Nanobody design against an Azospira inquinata copper-binding protein

The target was a copper-binding protein from Azospira inquinata, possibly a single domain of it: MSPIPIAGQGTVPAESEAPAIPALIRKVDIAKARVMLTHAPVPSLHMSAMTMYFPVKDPAQLQGLKPGMKVQVVFSEREGRVEVAGIRAEE

The starting nanobody, numbered sequentially along its chain, was: EVKLVESGGGLVQPGGSLRLSCAASGSKENFYLRGWYRQTPGKQRDLVADIKVTNRTKYGDSVKGRFTISRDNTKNTVYLQMNSLKPEDTAVYYCYGEDSDDRKYWGQGTQVTVSS

Predicted structure:
Amino acid sequence: MSPIPIAGQGTVPAESEAPAIPALIRKVDIAKARVMLTHAPVPSLHMSAMTMYFPVKDPAQLQGLKPGMKVQVVFSEREGRVEVAGIRAEE
Amino acid sequence: EVKLVESGGGLVQPGGSLRLSCAASGSKENFYLRGWYRQTPGKQRDLVADIKVTNRTKYGDSVKGRFTISRDNTKNTVYLQMNSLKPEDTAVYYCYGEDSDDRKYWGQGTQVTVSS
């Protein structure tokens, strides 16, 4: 399936139907548009809790994010690769 | 630096079973285990089993139905359960992983020999 597996438009609203996953920011890599997260399990993608870098679909979402922040993350999968479709600070 | 260490190889009779383990040490935050490849002398490494972070799996055609890959993220370890072993499964088995910069890491290999 060539579109994003979570149905919807190319904007954030369609991915809001997927559950947000709590995570802790470990590192932010603006240059490579990725964020290292320690995240809770993601049952919809059969992903256990882990800490790794994930590419961010919209790099603008990394603005203002810092290590140590607690966030809510929406993940999506494309061709076996997992990316952050949405990320927002909890506080 | 990430270091991959395979274990569980050895000599086994046709029809037997072995379980390979691969543990990764070093930086866990930038690295994930992918799976297993095998190599016979003079040939390229062939995919045996791959497991994604989403637990989706892929197997080489010659091992489907006989081999099972699994991962334990709490131990940063992947396993390969090999059942119904055949002489053609004789090879050096390499654990394989990648970091977030797509750098590839290989273990030193563990010999599996299937012979009567």
């Amino acid at each position: 399936m060539s579109p994003i597996p979570i149905a919807g438009q190319g904007t954030v609203p369609a991915e809001s139907e997927a559950p947000a996953i709590p995570a802790l920011i470990r590192k932010v890599d603006i240059a490579k548009a990725r964020v290292m997260l320690t995240h809770a399990p993601v049952p919809s993608l059969h992903m256990s809790a882990m800490t790794m870098y994930f590419p961010v679909k919209d790099p603008a979402q990394l603005q203002g994010l810092k290590p140590g922040m607690k966030v809510q993350v929406v993940f999506s999968e494309r061709e076996g690769r997992v990316e952050v479709a949405g990320i927002r600070a909890e506080e | 630096e990430v270091k991959l260490v395979e274990s569980g190889g050895g000599l086994v009779q046709p029809g037997g079973s072995l379980r390979l383990s691969c543990a990764a040490s070093g930086s866990k935050e930038n690295f994930y285990l992918r799976g297993w490849y095998r190599q016979t002398p003079g040939k390229q490494r062939d995919l045996v089993a791959d497991i994604k972070v989403t637990n989706r799996t892929k197997y080489g055609d010659s091992v489907k139905g006989r081999f099972t890959i699994s991962r334990d993220n709490t131990k940063n370890t992947v396993y390969l359960q090999m059942n119904s072993l055949k002489p053609e499964d004789t090879a050096v088995y390499y654990c394989y992983g990648e970091d977030s910069d797509d750098r590839k890491y290989w273990g030193q290999g563990t010999q599996v020999t299937v012979s009567s």

All structures and binding outcomes here were predicted by a model, and none was measured experimentally.

Round 1 changed the binder's V to M at position 53 and D to Q at position 101. Predicted binding was reduced. V53 had rested against target M47 and M50, and D101 had formed salt bridges with target K32 and R34. The variant could not be placed reliably, so the loss could not be traced to either the longer side chain or the missing charge. The starting sequence remained the working design.

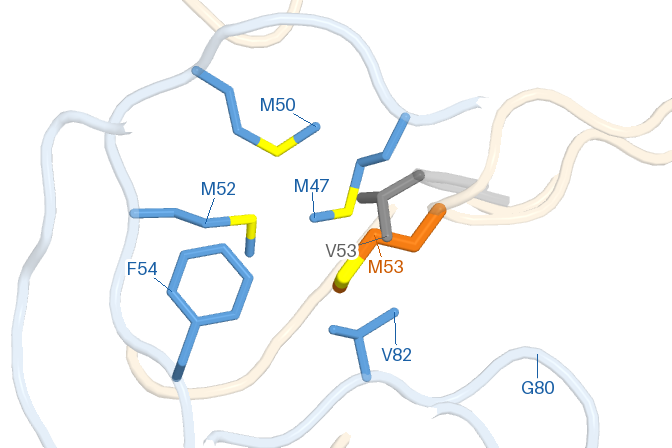
V to M at position 53, with the old side chain in gray, the new one in orange and target residues, including M47, M50 and M52, in blue. Throughout, dashed lines are the polar contacts of just the one model drawn; some don't hold up in repeat predictions, and the text doesn't count them.

Round 2 tried K to R at position 52 and T to I at position 54. The pair was expected to hurt binding badly and was dropped. Binder K52 had only grazed target G80, while T54 had leaned on target L45. No dependable structure emerged to explain the result.

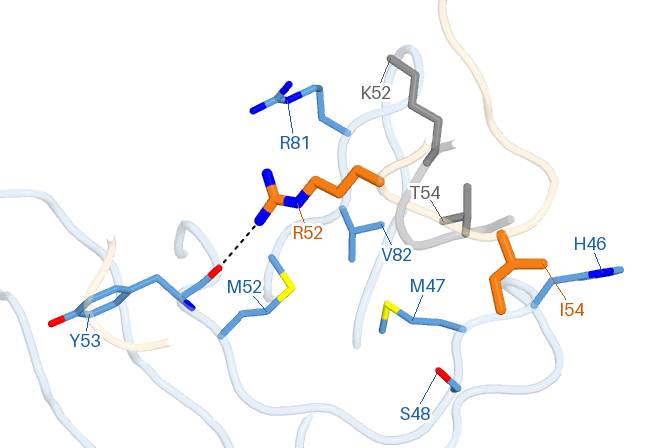
T to I at position 54 and K to R at position 52, near target H46, M47 and R81.

Round 3 combined E to D at position 29, N to P at 30, Y to W at 32 and K to T at 52. Predicted binding improved, and this became the working design. In CDR1, D29 traded contact with target M36 for a salt bridge to target K27, P30 met target M36, T51 and M52 instead of Y53, and W32 kept the contact with target M52. In CDR2, T52 settled against target G80, V53 reached target V82, and T54 hydrogen-bonded to target E77. Proline may have suited the nonpolar methionines, and a shorter residue at 52 may have let CDR2 approach, but no mutation was tested alone.

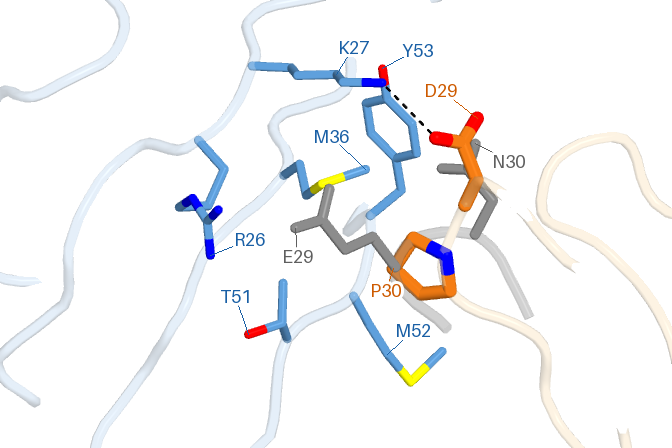
E to D at position 29 and N to P at position 30, with target K27, M36, T51 and M52.

Round 4 introduced N to R at position 55 and R to H at position 56. This variant was expected to be a much weaker binder and was set aside. Binder N55 had hydrogen-bonded to the backbone of target H46, and R56 had paired with the charge of target E77. Disturbing both polar contacts may have been costly, though the new complex was too uncertain to interpret.

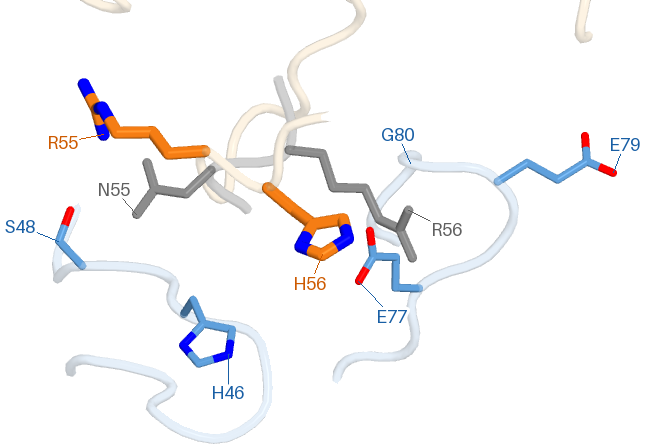
N to R at position 55 and R to H at position 56, beside target H46, S48 and E77.

Round 5 changed F to P at position 31 and R to M at position 34 of the binder. Together they were predicted to boost binding, and both were kept. Neither position touched the target steadily before or after, suggesting an indirect effect, perhaps on CDR1 shape. Binder W32 moved from target M52 to G80 and R81, and framework N73 gained contact with target M50. Meanwhile, binder D29 lost its salt bridge to target K27, and P30 left target M36.

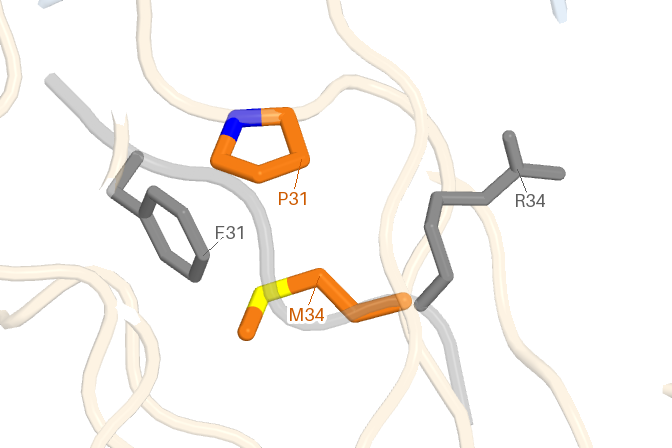
F to P at position 31 and R to M at position 34, with no target residue near enough to draw.

Round 6 made two CDR3 mutations, S to R at position 100 and D to N at position 101. Predicted binding fell sharply, so neither was retained. S100 had hydrogen-bonded to target R34, and D101 had formed a salt bridge with target K32. Adding a positive charge and removing a negative one beside these basic residues plausibly caused repulsion, although there was no reliable structure to check.

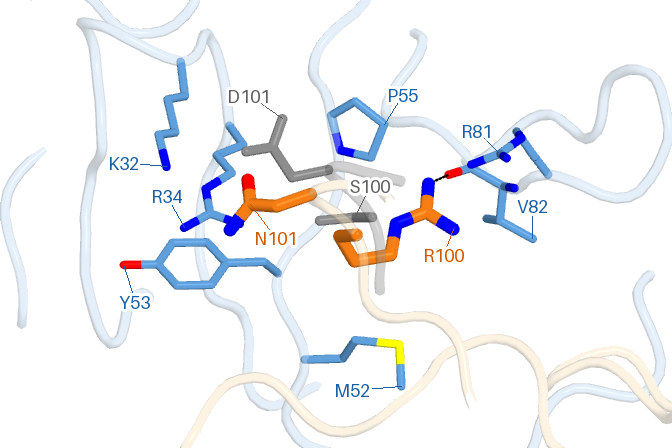
S to R at position 100 and D to N at position 101, near target K32, R34 and R81.

Round 7 tested P to R at position 30, V to D at 53, D to N at 101 and D to S at 102. The set was predicted to diminish binding greatly and was discarded. P30 had lain against target M52 and V53 against target M47 and M50, while D101 and D102 had paired with target K32 and R81, respectively. The variant's placement was unresolved, but putting charges beside methionines while removing them beside basic residues probably suited neither patch.

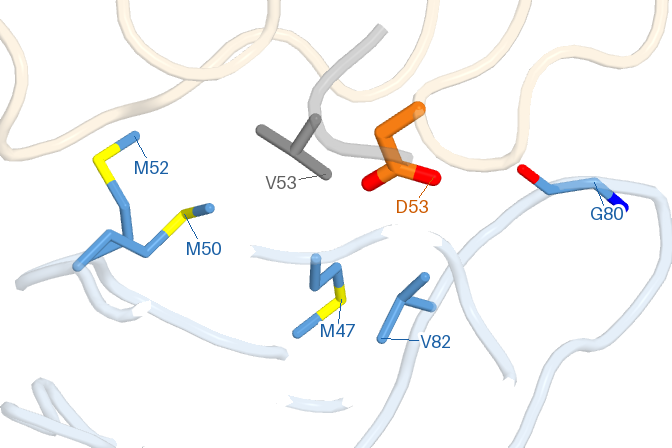
V to D at position 53, among target M47, M50 and M52.

Round 8 changed K to S at position 28 and D to Q at position 101. The result was expected to be a stronger binder and became the working design. S28, like the lysine, only brushed target K27, M36 and Y53. Q101 gave up the salt bridge to target K32 but lay against K32 and R34, and binder R56 gained contact with target E79. Removing a positive charge near target K27 may have helped. The acid at 101 was evidently dispensable here.

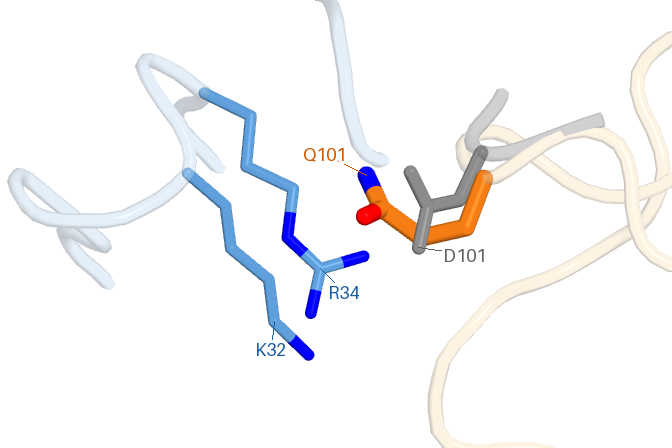
D to Q at position 101, beside target K32 and R34.

Round 9 replaced neighboring prolines, with P to Y at position 30 and P to D at position 31. Predicted binding was greatly reduced, and the prolines stayed. Y30 pressed against target M50 and M52, where proline had made only light contact nearby, and D31 found no steady partner. Binder D29 lost target Y53, V53 lost target M52, and N73 lost its hydrogen bond to target S48. The bulky ring or a looser loop may have displaced them.

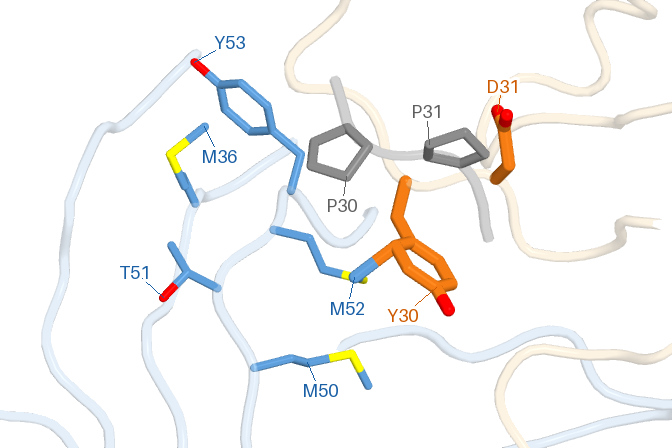
P to Y at position 30 and P to D at position 31, with target M36, M50 and M52.

Round 10 brought V to G at position 53, T to P at 54, D to S at 99 and D to H at 102. These were expected to hurt binding severely and were not kept. Without a side chain, G53 lost most of valine's packing against target M47, M50 and M52. P54 held target M47 but lost L45 and the hydrogen bond to E77. S99 lost a faint contact with target R81, and H102 replaced the salt bridge to that arginine with a hydrogen bond. Binder W32 also shifted from target G80 and R81 to M47 and F54.

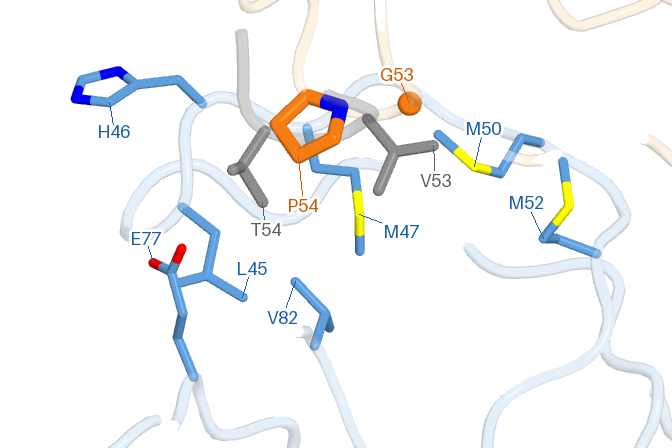
V to G at position 53 and T to P at position 54, near target L45, M47, M50 and E77.

Round 11 combined S to Y at position 28, P to I at 31, S to A at 100 and Q to N at 101. A much weaker binder was predicted, and the working design stood. Y28 gained packing against target M36 and T51 and a backbone hydrogen bond with Y53, while I31 stayed marginal. However, A100 lost serine's hydrogen bonds to target R34 and R81, and the shorter N101 no longer held target K32 or R34. Binder D29 also left target Y53, and N73 lost its bond to target S48. The losses apparently outweighed the gains.

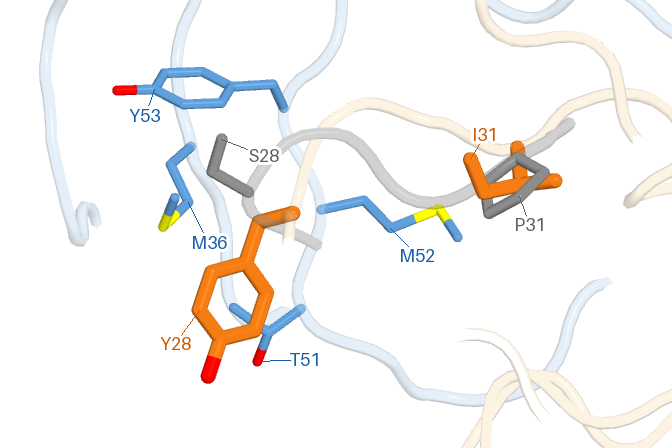
S to Y at position 28 and P to I at position 31, near target M36, T51 and Y53, with the old binder laid onto the new pose.

Round 12 tried R to H at position 56 and E to V at position 98. The pair was expected to help binding and was carried forward. H56 replaced the salt bridge to target E77 with a hydrogen bond and stayed against G80, though not E79. Position 98 had no steady target contact either way, and binder Q101 lost contact with target R34. These contacts did not explain the gain. Histidine's acceptance here cast suspicion on R55 in round 4, although the surrounding sequence differed.

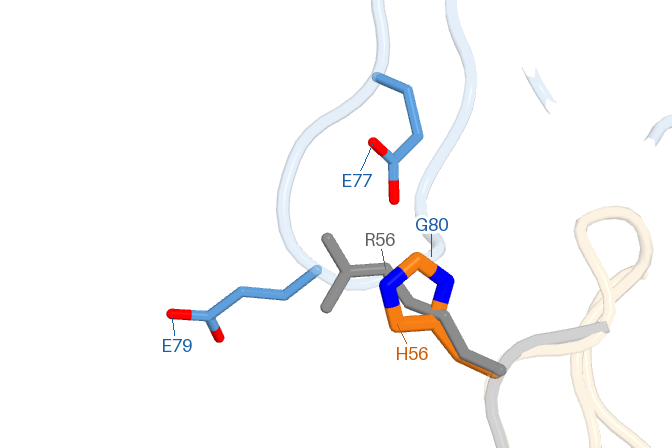
R to H at position 56, with target E77, E79 and G80.

Round 13 changed S to N at position 100 and D to G at position 102. Predicted binding dropped steeply, and both were rejected. S100 had hydrogen-bonded to target R34 and, through a backbone bond, to R81, which also formed a salt bridge with binder D102. No trustworthy complex was obtained, but losing the acid and adding a flexible glycine could have loosened CDR3.

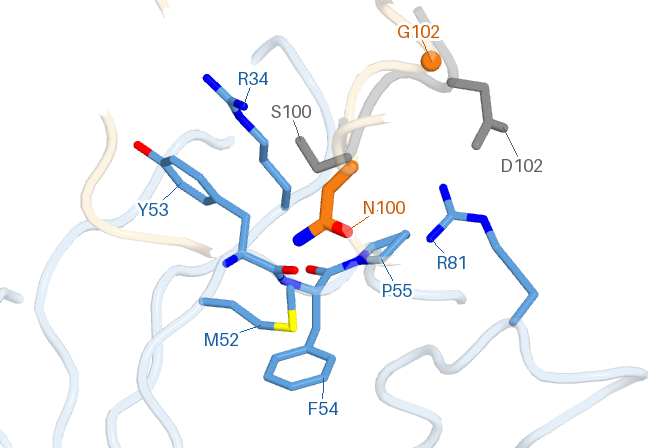
S to N at position 100 and D to G at position 102, near target R34 and R81, with the variant laid onto the earlier design's pose.

Round 14 tested Q to Y at position 101 and D to Q at position 102. They were predicted to diminish binding substantially and were dropped. Y101 kept contact with target K32, added target R34 and hydrogen-bonded to the target's D29. Q102 still touched target R81 but, being neutral, could not form the salt bridge. That lost charge pair seemed the likelier cause.

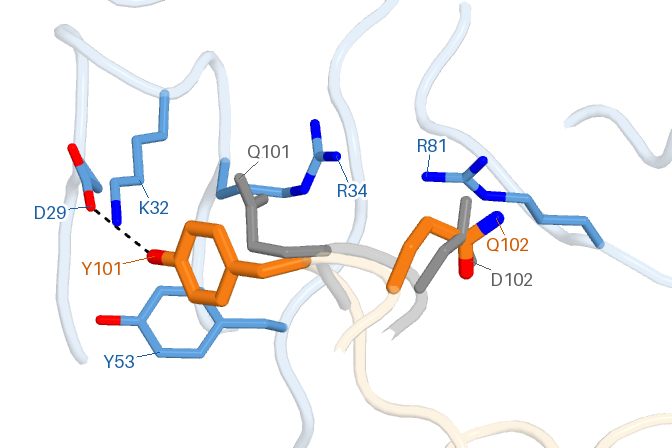
Q to Y at position 101 and D to Q at position 102, with target D29, K32, R34 and R81.

Round 15 introduced S to Y at position 28, P to V at 30, V to F at 53 and N to Y at 55. The variant was expected to be a far weaker binder and was not adopted. Y28 again made a backbone bond with target Y53, V30 met target M52, and F53 kept the methionine contacts while adding target V82 and a backbone bond with G80. But Y55 lost the hydrogen bond to target H46, T54 left target L45 and M47, and W32 left target G80. The larger rings may have gained contacts at their neighbors' expense.

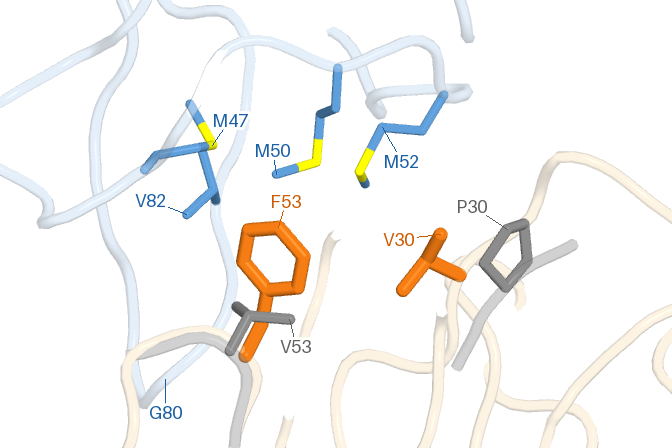
V to F at position 53 and P to V at position 30, near target M47, M50, M52 and V82, with the old binder laid onto the new pose.

Round 16 combined W to Y at position 32, T to I at 54, H to R at 56 and Q to D at 101. Predicted binding was much reduced, leaving the working design unchanged. Y32 hydrogen-bonded to target R81, I54 kept target L45 and M47 and added E77, and salt bridges returned from R56 to target E77 and from D101 to target K32 and R34. Binder positions 32, 52 and 56 all lost their packing against target G80, which may have mattered more than the restored charges.

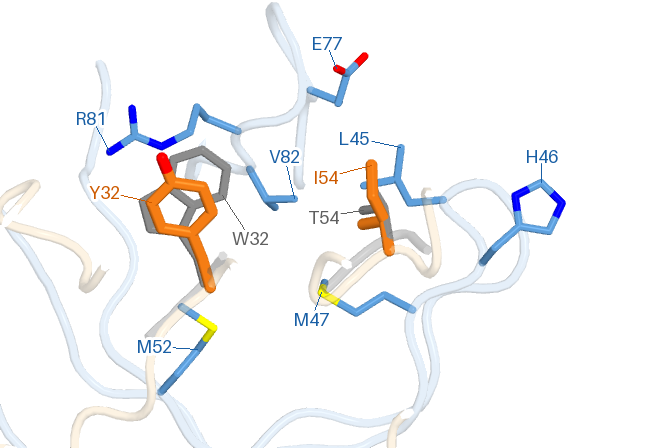
T to I at position 54 and W to Y at position 32, with target L45, M47, E77 and R81.

The best design came from round 12 and was expected to be a far stronger binder than the start. It carried the mutations of rounds 3, 5, 8 and 12: EVKLVESGGGLVQPGGSLRLSCAASGSSDPPWLMGWYRQTPGKQRDLVADITVTNHTKYGDSVKGRFTISRDNTKNTVYLQMNSLKPEDTAVYYCYGVDSQDRKYWGQGTQVTVSS

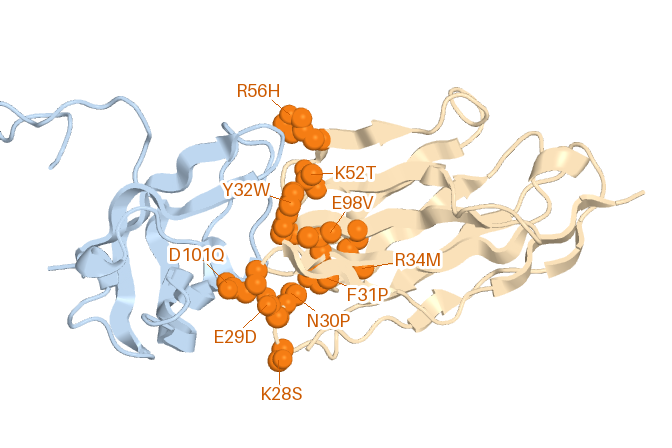
The final complex, with the target in pale blue, the binder in pale orange and side chains that differ from the start as orange spheres.

Because mutations always came in groups, preferences at single positions remained inferences. In CDR2, the predictions favored a compact nonpolar V53 against target M47, M50 and M52, T54 against target L45 and M47, and N55 bonded to the backbone of target H46. Framework N73 supported this patch at target S48 and M50. They also favored close packing around target G80 by a large aromatic W32, a small T52 and H56, which hydrogen-bonded to target E77.

Facing the target's basic residues, the predictions favored an acidic D102 for target R81, a small polar S100 for target R34 and R81, and binder D29, which finally paired with target R34 and lay against Y53. Neutral Q101 sufficed beside target K32, and prolines at 30 and 31 were preferred despite little direct contact. The predictions disfavored variants that enlarged, removed or charged the side chain at 53, replaced T54, N55 or S100, or gave up the acid at 102, even when new contacts appeared elsewhere.